# Fitting a minibinder to a Bacteroidota thioesterase domain protein

The surface covered by the binder is a largely nonpolar patch on a thioesterase domain-containing protein from Bacteroidota. It takes in a helix near the target's N terminus, the end of another helix and the adjoining loops, with charged residues around the rim. All structures and binding outcomes here are computed, and none is an experimental measurement.

Target sequence: MQAPKELYTNIIEEVIPFNKFLGWKLLDIKDGYAKMLIPYREELLGDPRAKRWHGGVIGAAMDSVGGAAGMTTMTSYEDKMSTIDIRIDYLRGTKPENLIVEGEIMRSGNRIIATKMWAYHEGSDEIVAEARAVYNVRRKEKD

Starting binder, 63 residues: MRIVRLRTLEDFDRFLREASKDPKQRPFVSPLAIVDGVVDFDDETVVLEISDDAESMKVSIER

A model of the two together, with the target as the first chain:
């Protein structure tokens, strides 16, 4: 398991341009589960007067960690995964502080992976947002 | 350390197919599949740095 975790970290933090630009950190990844640190940046505020994170950024982070969790169960390099649906519940106002997002698989089938995700500020146990997603797994047809 | 340059989608797919058959490299297949979604082989090359014991790997994109 050591080698895959280091490679996941390298790819998620350094190779994916969006993640690198935003400085996202992979804290943990294992079968069906991922956890990321999403650093606070003033540019990520959606309400600068209240200093609340843009909801879309939180949603993108949760989609990313859910997708990473789903990817850990893929066994074929030919399979492709895409988000079918993500439902996000914003439960509490956020603060200008780092966020942690976690994702785990709830169900995994041949064509569908369902995940749950949740977000909270670093150092807090209060959930500020939660989500559920369904991902499609498309298998490349063979000749 | 061994350096592998995957210059085309065909090179990338061949590497992953061969890795999926090798017990030492099979664990790398899932994380490498993520790279397929973010690389543009028209302008970019996937560079793999593989340790001598083949137990670790680092990925970068080269233009």
């Amino acid at each position: 398991m050591q080698a895959p975790k280091e490679l996941y970290t390298n790819i998620i933090e350094e190779v994916i341009p969006f993640n690198k630009f935003l400085g996202w950190k992979l804290l943990d990844i294992k079968d069906g589960y991922a956890k990321m640190l999403i650093p606070y940046r003033e540019e990520l505020l959606g309400d600068p007067r209240a200093k609340r994170w843009h909801g879309g950024v939180i949603g993108a982070a949760m989609d990313s960690v859910g997708g990473a969790a789903g990817m850990t169960t893929m066994t074929s390099y030919e399979d492709k995964m895409s988000t079918i649906d993500i439902r996000i519940d914003y439960l509490r106002g956020t603060k200008p502080e780092n966020l942690i997002v976690e994702g785990e698989i709830m169900r995994s089938g041949n064509r569908i992976i369902a995940t749950k995700m949740w977000a909270y500020h670093e150092g807090s146990d209060e959930i500020v947002a939660e989500a559920r997603a369904v991902y499609n797994v498309r298998r490349k047809e063979k000749d | 350390m061994r350096i592998v340059r995957l210059r085309t989608l065909e090179d990338f797919d061949r590497f992953l197919r061969e890795a999926s058959k090798d017990p030492k490299q099979r664990p790398f297949v899932s994380p490498l599949a993520i790279v397929d979604g973010v690389v543009d082989f028209d302008d970019e090359t996937v560079v793999l740095e593989i340790s001598d014991d083949a137990e670790s790997m680092k990925v970068s994109i080269e233009r």

The binder's second helix lies across the patch, where its I34 meets the target's Y8, I11, I16 and M71. Its first helix rests on target Y77, and its third strand runs beside target L7, N10, I11 and V15. Each candidate carries one or more swaps in the parent, meaning the best design so far. Swaps always name binder residues.

## 1. S30M, V35Y and V59I

Against the parent, S30M, V35Y and V59I together are predicted to lose on binding by a wide margin. The candidate has no reliable bound structure, so only the old contacts can guide us. In the binder, S30 hydrogen-bonds to the backbone of target M74, while V35 and V59 both rest on target I11. Methionine lacks the serine hydroxyl, and all three side chains grow, so crowding is plausible. The parent is kept.

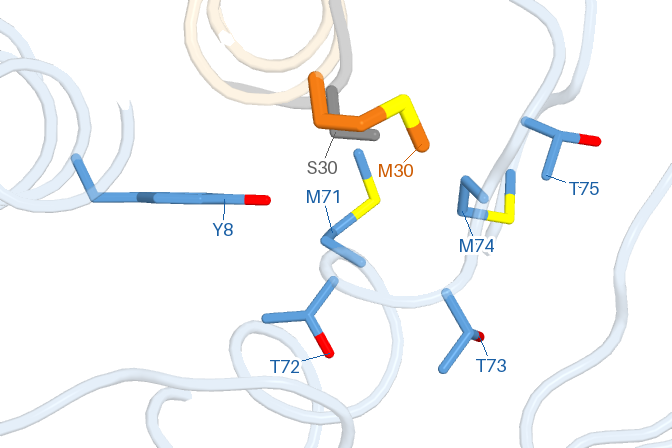
S30M laid onto the parent's pose near target M71, T72 and M74, with the old side chain in gray, the new one in orange and target residues in blue. Throughout, dashed lines are the polar contacts of just the one model drawn; the description keeps to bonds found in a majority of the models.

## 2. P27H and V38I

With P27H and V38I, predicted binding moves neither up nor down to any clear degree. Histidine settles against target P4, which proline only grazes, and isoleucine reaches target V15 as well as I16. Binder D36 also forms a salt bridge with target K140. Added contacts need not bring a predicted gain, and the parent stays.

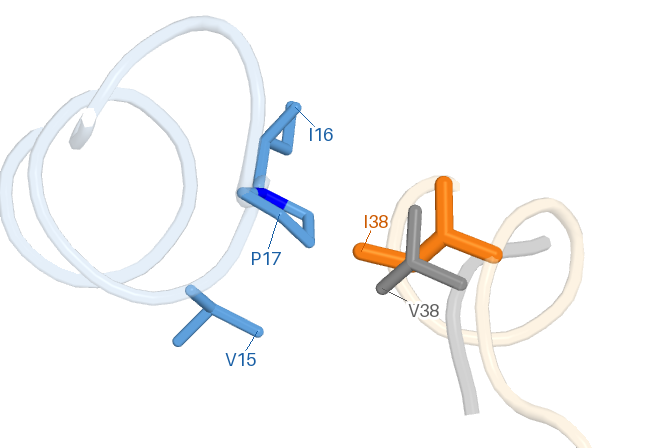
V38I beside target V15, I16 and P17.

## 3. P27Q, G37Q and K58R

For P27Q, G37Q and K58R, the computed call is improved binding relative to the parent. Binder Q27 lies against target P4, and R58 forms a salt bridge with target E14, which lysine hardly reaches. Where glycine has no lasting contact, Q37 rests on target M71 and hydrogen-bonds to the backbone of target M81.

Glutamine suits such a site because its methylenes can cover nonpolar surface while its amide finds a polar partner. Contact with target P4 and the bridge from binder D36 to target K140 also occur in the tied candidate 2, so Q37 or R58 seems the likelier source of the gain. All three swaps pass into the new parent.

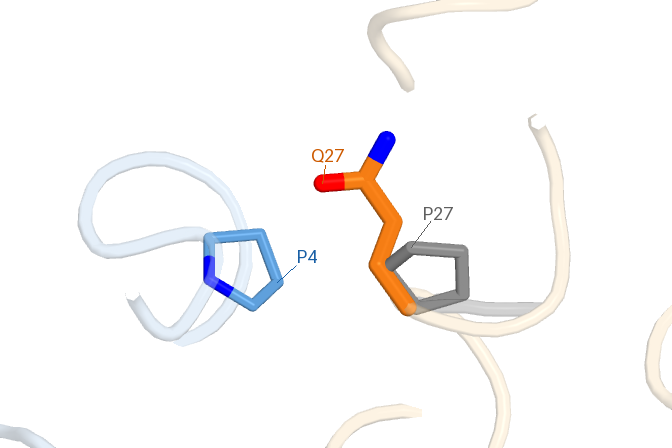
P27Q beside target P4.

## 4. R58F

R58F likely ties with the parent on predicted binding. The salt bridge to target E14 gives way to a ring lying against target N10, and binder V29 picks up target T75. Either the bridge is worth little, as is common for exposed ion pairs, or the new packing compensates. Arginine is retained.

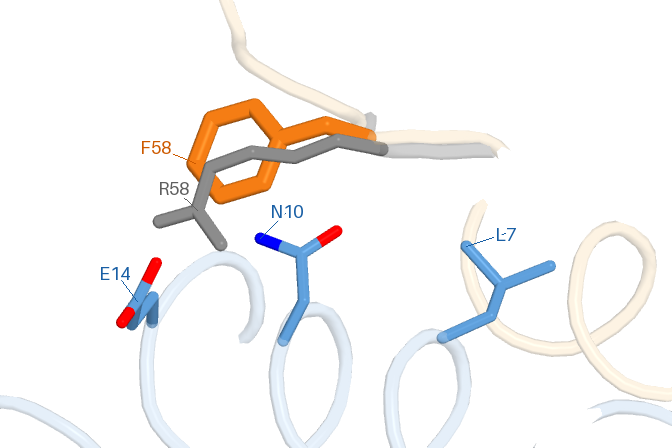
R58F near target L7, N10 and E14.

## 5. L16D

L16D sends predicted binding sharply downward. Aspartate still touches target Y77, but offers a charge where leucine offers hydrocarbon, and shielding a carboxylate from water is costly. The surroundings shift too: binder R17 leaves target Y77, binder D36 loses target K140, and binder D13 comes near the like-charged target E78. Since this swap stands alone, it suggests that position 16 needs a nonpolar side chain. Leucine stays.

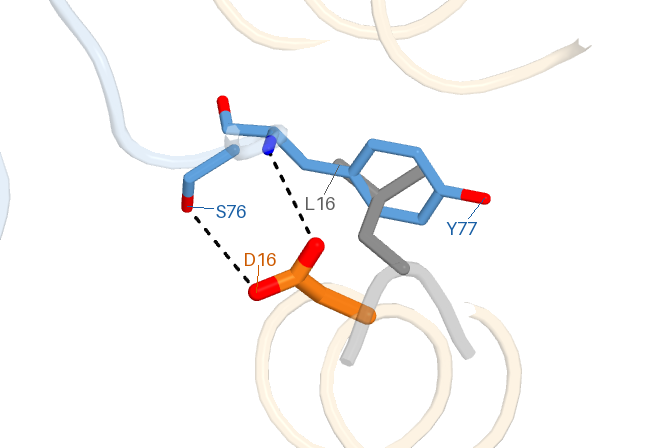
L16D beside target S76 and Y77.

## 6. D13I, S30D and I34V

The prediction for D13I, S30D and I34V is binding much weaker than the parent's. Isoleucine cannot keep binder D13's salt bridge to target K140, and D36 loses that partner too. Aspartate at 30 touches target M74 and T75 but gives up serine's backbone hydrogen bond, while the shorter V34 no longer reaches target Y8. Any of these losses could matter, and none of the swaps is kept.

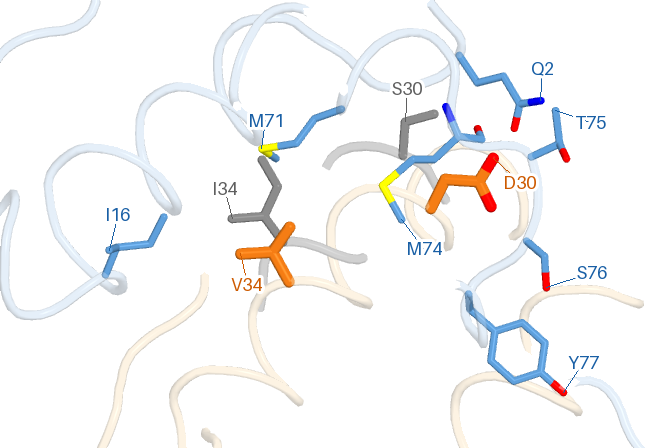
S30D and I34V with target I16, M71, M74 and T75.

## 7. I34A and Q37H

Set against the parent, I34A and Q37H are expected to lose on binding. Alanine retains target M71 but lets go of Y8, I11 and I16, probably leaving nonpolar surface poorly covered. Histidine, stiffer than glutamine, keeps neither the packing on target M71 nor the hydrogen bond to target M81. The binder's salt bridges to target K140 also disappear. The parent is unchanged.

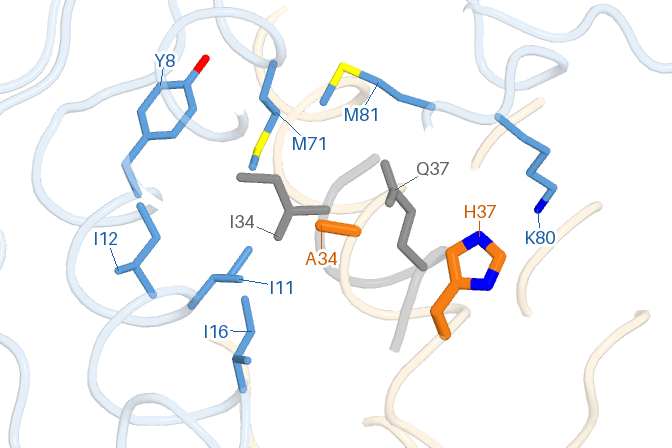
I34A and Q37H among target Y8, I11, I16, M71 and M81.

## 8. A33M and I34M

With A33M and I34M, predicted binding moves upward. Binder A33 only brushes target M71, whereas M33 extends over the target loop at M74, S76 and Y77. Binder M34 keeps target Y8 and M71 and trades I11 and I16 for I12 and A68. Nearby, binder V38 gains target P17.

Long, unbranched and flexible, methionine can plausibly follow contours that alanine and isoleucine cannot. The swaps arrive together and share the credit, and this candidate becomes the parent.

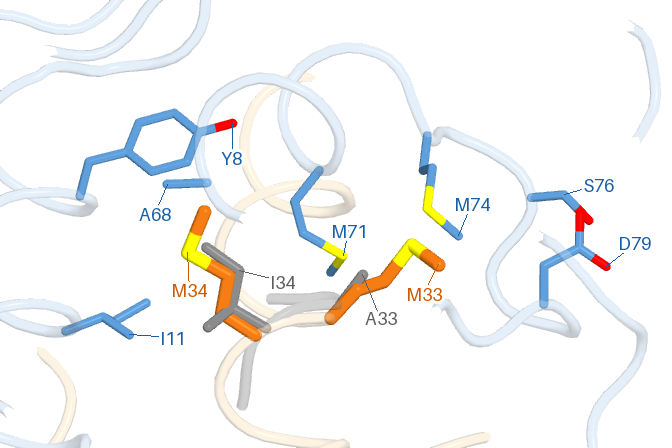
A33M and I34M among target Y8, A68, M71, M74 and S76.

## 9. D13E, V29H and S30D

For D13E, V29H and S30D, the model calls binding greatly weakened relative to the parent. Binder E13 preserves the salt bridge to target K140, and H29 still lies on target T75. The conspicuous change is at 30, where aspartate loses the hydrogen bond and only skims target Y8, T72 and M74. Unlike a hydroxyl, a carboxylate cannot donate a hydrogen bond, so S30D is the leading suspect, though it is not tested alone. The parent stands.

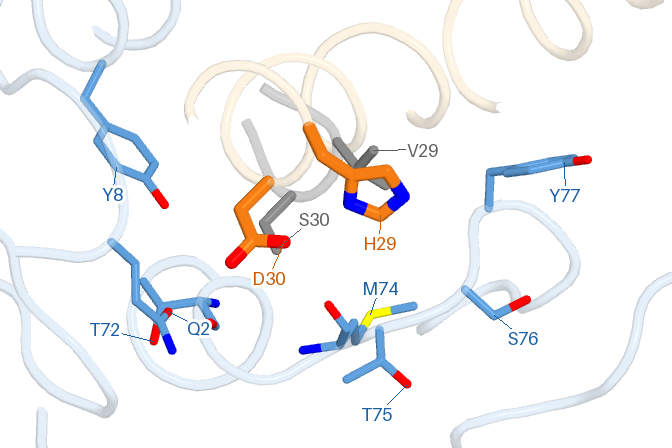
V29H and S30D near target Y8, T72, M74 and T75.

## 10. V38I, M57L and V59F

Compared with the parent, the candidate with V38I, M57L and V59F is predicted to bind less well. Binder L57 keeps target L7. F59 keeps its backbone hydrogen bond to target N10 and its contact with V15, but loses I11. Binder I38 leaves target I16 and scarcely meets P17.

The bulky ring may hold the binder slightly away, which would explain why binder M34 also loses target A68. V38I appears in the tied candidate 2, so it is not evidently harmful in itself. No swap is carried forward.

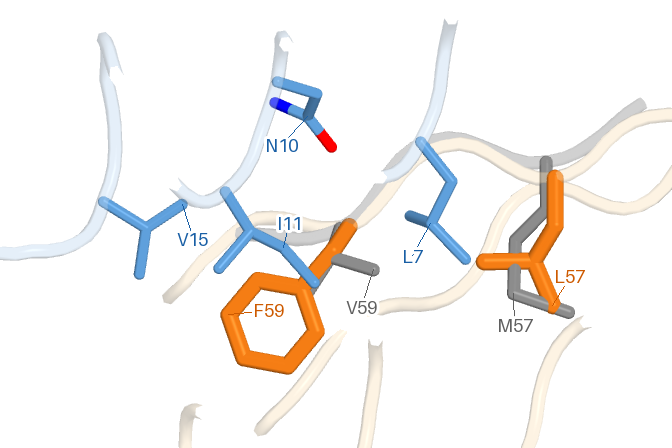
M57L and V59F along target L7, N10, I11 and V15.

## 11. S30W and V35D

S30W and V35D drive predicted binding steeply down, and no dependable pose emerges. Tryptophan probably overfills the space that serine occupies beside target T72 and M74. Aspartate would put a charge against the nonpolar target I11, where valine sits. Either could be enough, and both are dropped.

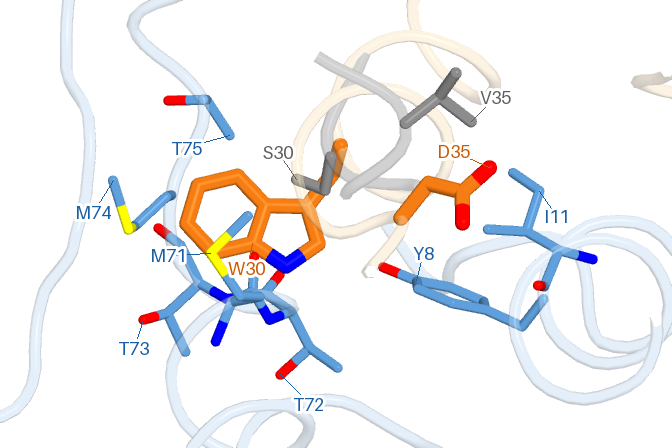
S30W and V35D laid onto the parent's pose near target I11, T72 and M74.

## 12. M57I

For M57I, the computed call is binding about unchanged from the parent. Isoleucine covers target L7 just as methionine does, which suggests that this contact tolerates different nonpolar shapes. Methionine stays.

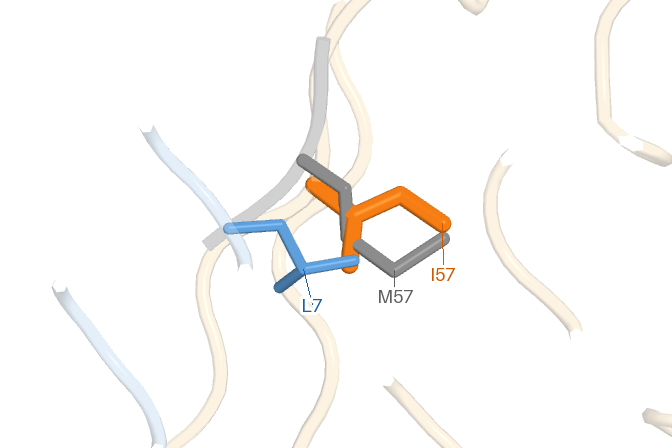
M57I beside target L7.

## 13. L16M

Against the parent, L16M likely wins on predicted binding. Both side chains rest on target Y77, so the contacts alone do not explain the gain. Methionine's flexibility and polarizable sulfur may fit the aromatic ring better, a reading consistent with the poor prediction for aspartate here. The candidate becomes the parent.

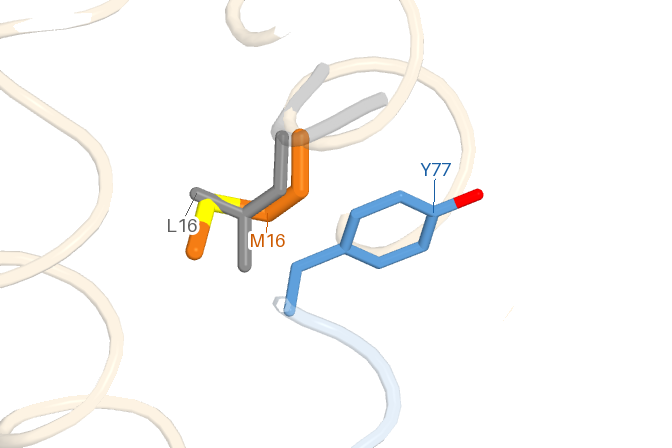
L16M beside target Y77.

## 14. M33R, Q37H and V59A

With M33R, Q37H and V59A, predicted binding falls a long way. The model cannot place this candidate with confidence. Arginine brings a charge to the target loop that methionine covers, and histidine may again forfeit the hydrogen bond to target M81. Alanine removes much of the side chain that meets target I11 and V15. Their separate effects are unknown, and the parent is kept.

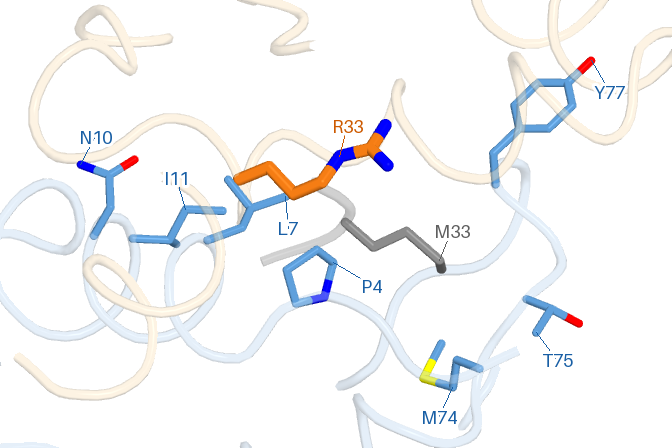
M33R laid onto the parent's pose, with target M74, T75 and Y77 among the residues drawn.

## 15. D13R, Q27E and V29N

The prediction for D13R, Q27E and V29N is binding far weaker than the parent's. Reversing the charge at 13 removes the salt bridge to target K140, and binder D36 loses its bridge as well. Binder E27 shifts from target P4 to Q2, while N29, like valine, only grazes target T75 and Y77. Binder Q37 also slips off target M71. The charge reversal is a plausible cause, though it is not isolated. The parent stays.

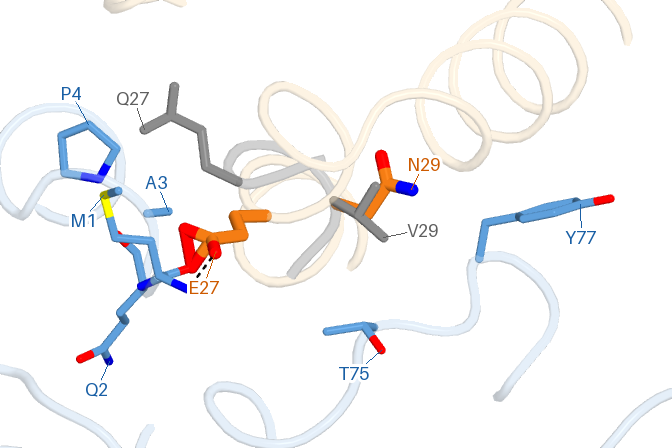
Q27E and V29N near target Q2, P4, T75 and Y77.

## 16. S20R and M57E

Against the parent, S20R and M57E are predicted to lose heavily on binding. No trustworthy pose results. Binder S20 only skirts target Y77, and arginine adds bulk and charge there. Glutamate would face the nonpolar target L7, a much larger chemical change than the tolerated isoleucine. Neither swap is kept.

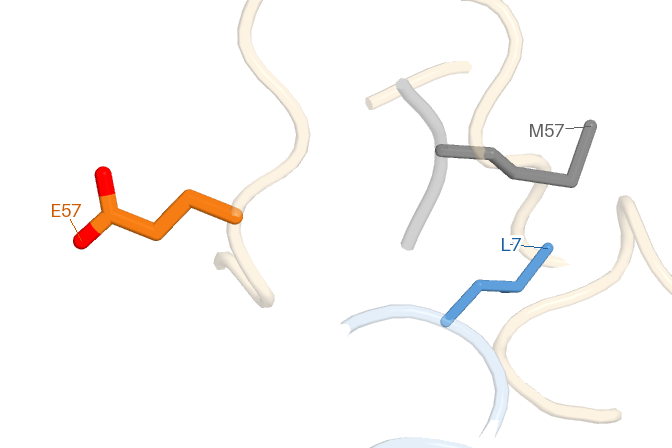
M57E laid onto the parent's pose beside target L7.

## The resulting design

The best design overall is candidate 13, which differs from the start by L16M, P27Q, A33M, I34M, G37Q and K58R. Its predicted binding is far better than that of the starting binder, and its interface is modelled with confidence.

Final binder sequence: MRIVRLRTLEDFDRFMREASKDPKQRQFVSPLMMVDQVVDFDDETVVLEISDDAESMRVSIER

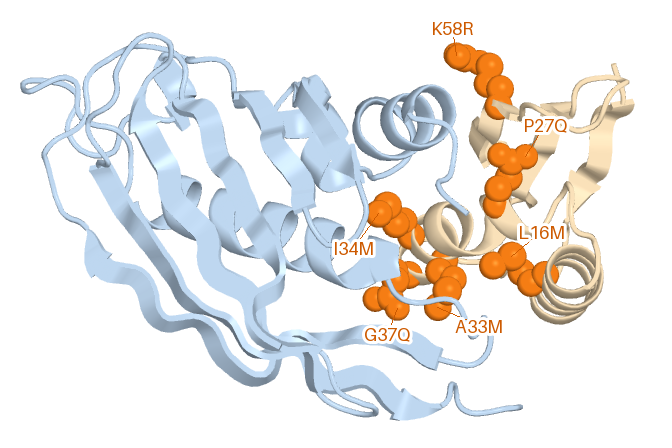
The final complex, with the target in pale blue, the binder in pale orange and the side chains that differ from the start as orange spheres.

## What this target wants from a binder

The predictions favor a nonpolar center with long, flexible side chains: binder M34 against target Y8, I12, A68 and M71, binder M33 over the target loop around M74 and Y77, and binder M16 on target Y77. Compact valines at binder positions 35, 38 and 59 cover target I11, V15, I16 and P17. Either methionine or isoleucine at 57 serves for target L7.

Among polar contacts, the predictions favor keeping binder S30 and Q37, which hydrogen-bond to the target backbone at M74 and M81. Every candidate that replaces either is predicted to fare worse, although always with other swaps present. Binder D13 and D36 complement target K140, while position 58, near target E14, accepts arginine or phenylalanine.

The clearest thing to avoid is aspartate at binder position 16. On the weaker evidence of combined swaps, the predictions also disfavor charge at 33, 35 or 57, bulk or negative charge at 30, a shorter side chain at 34, a change of size at 59 and loss of the acid at 13.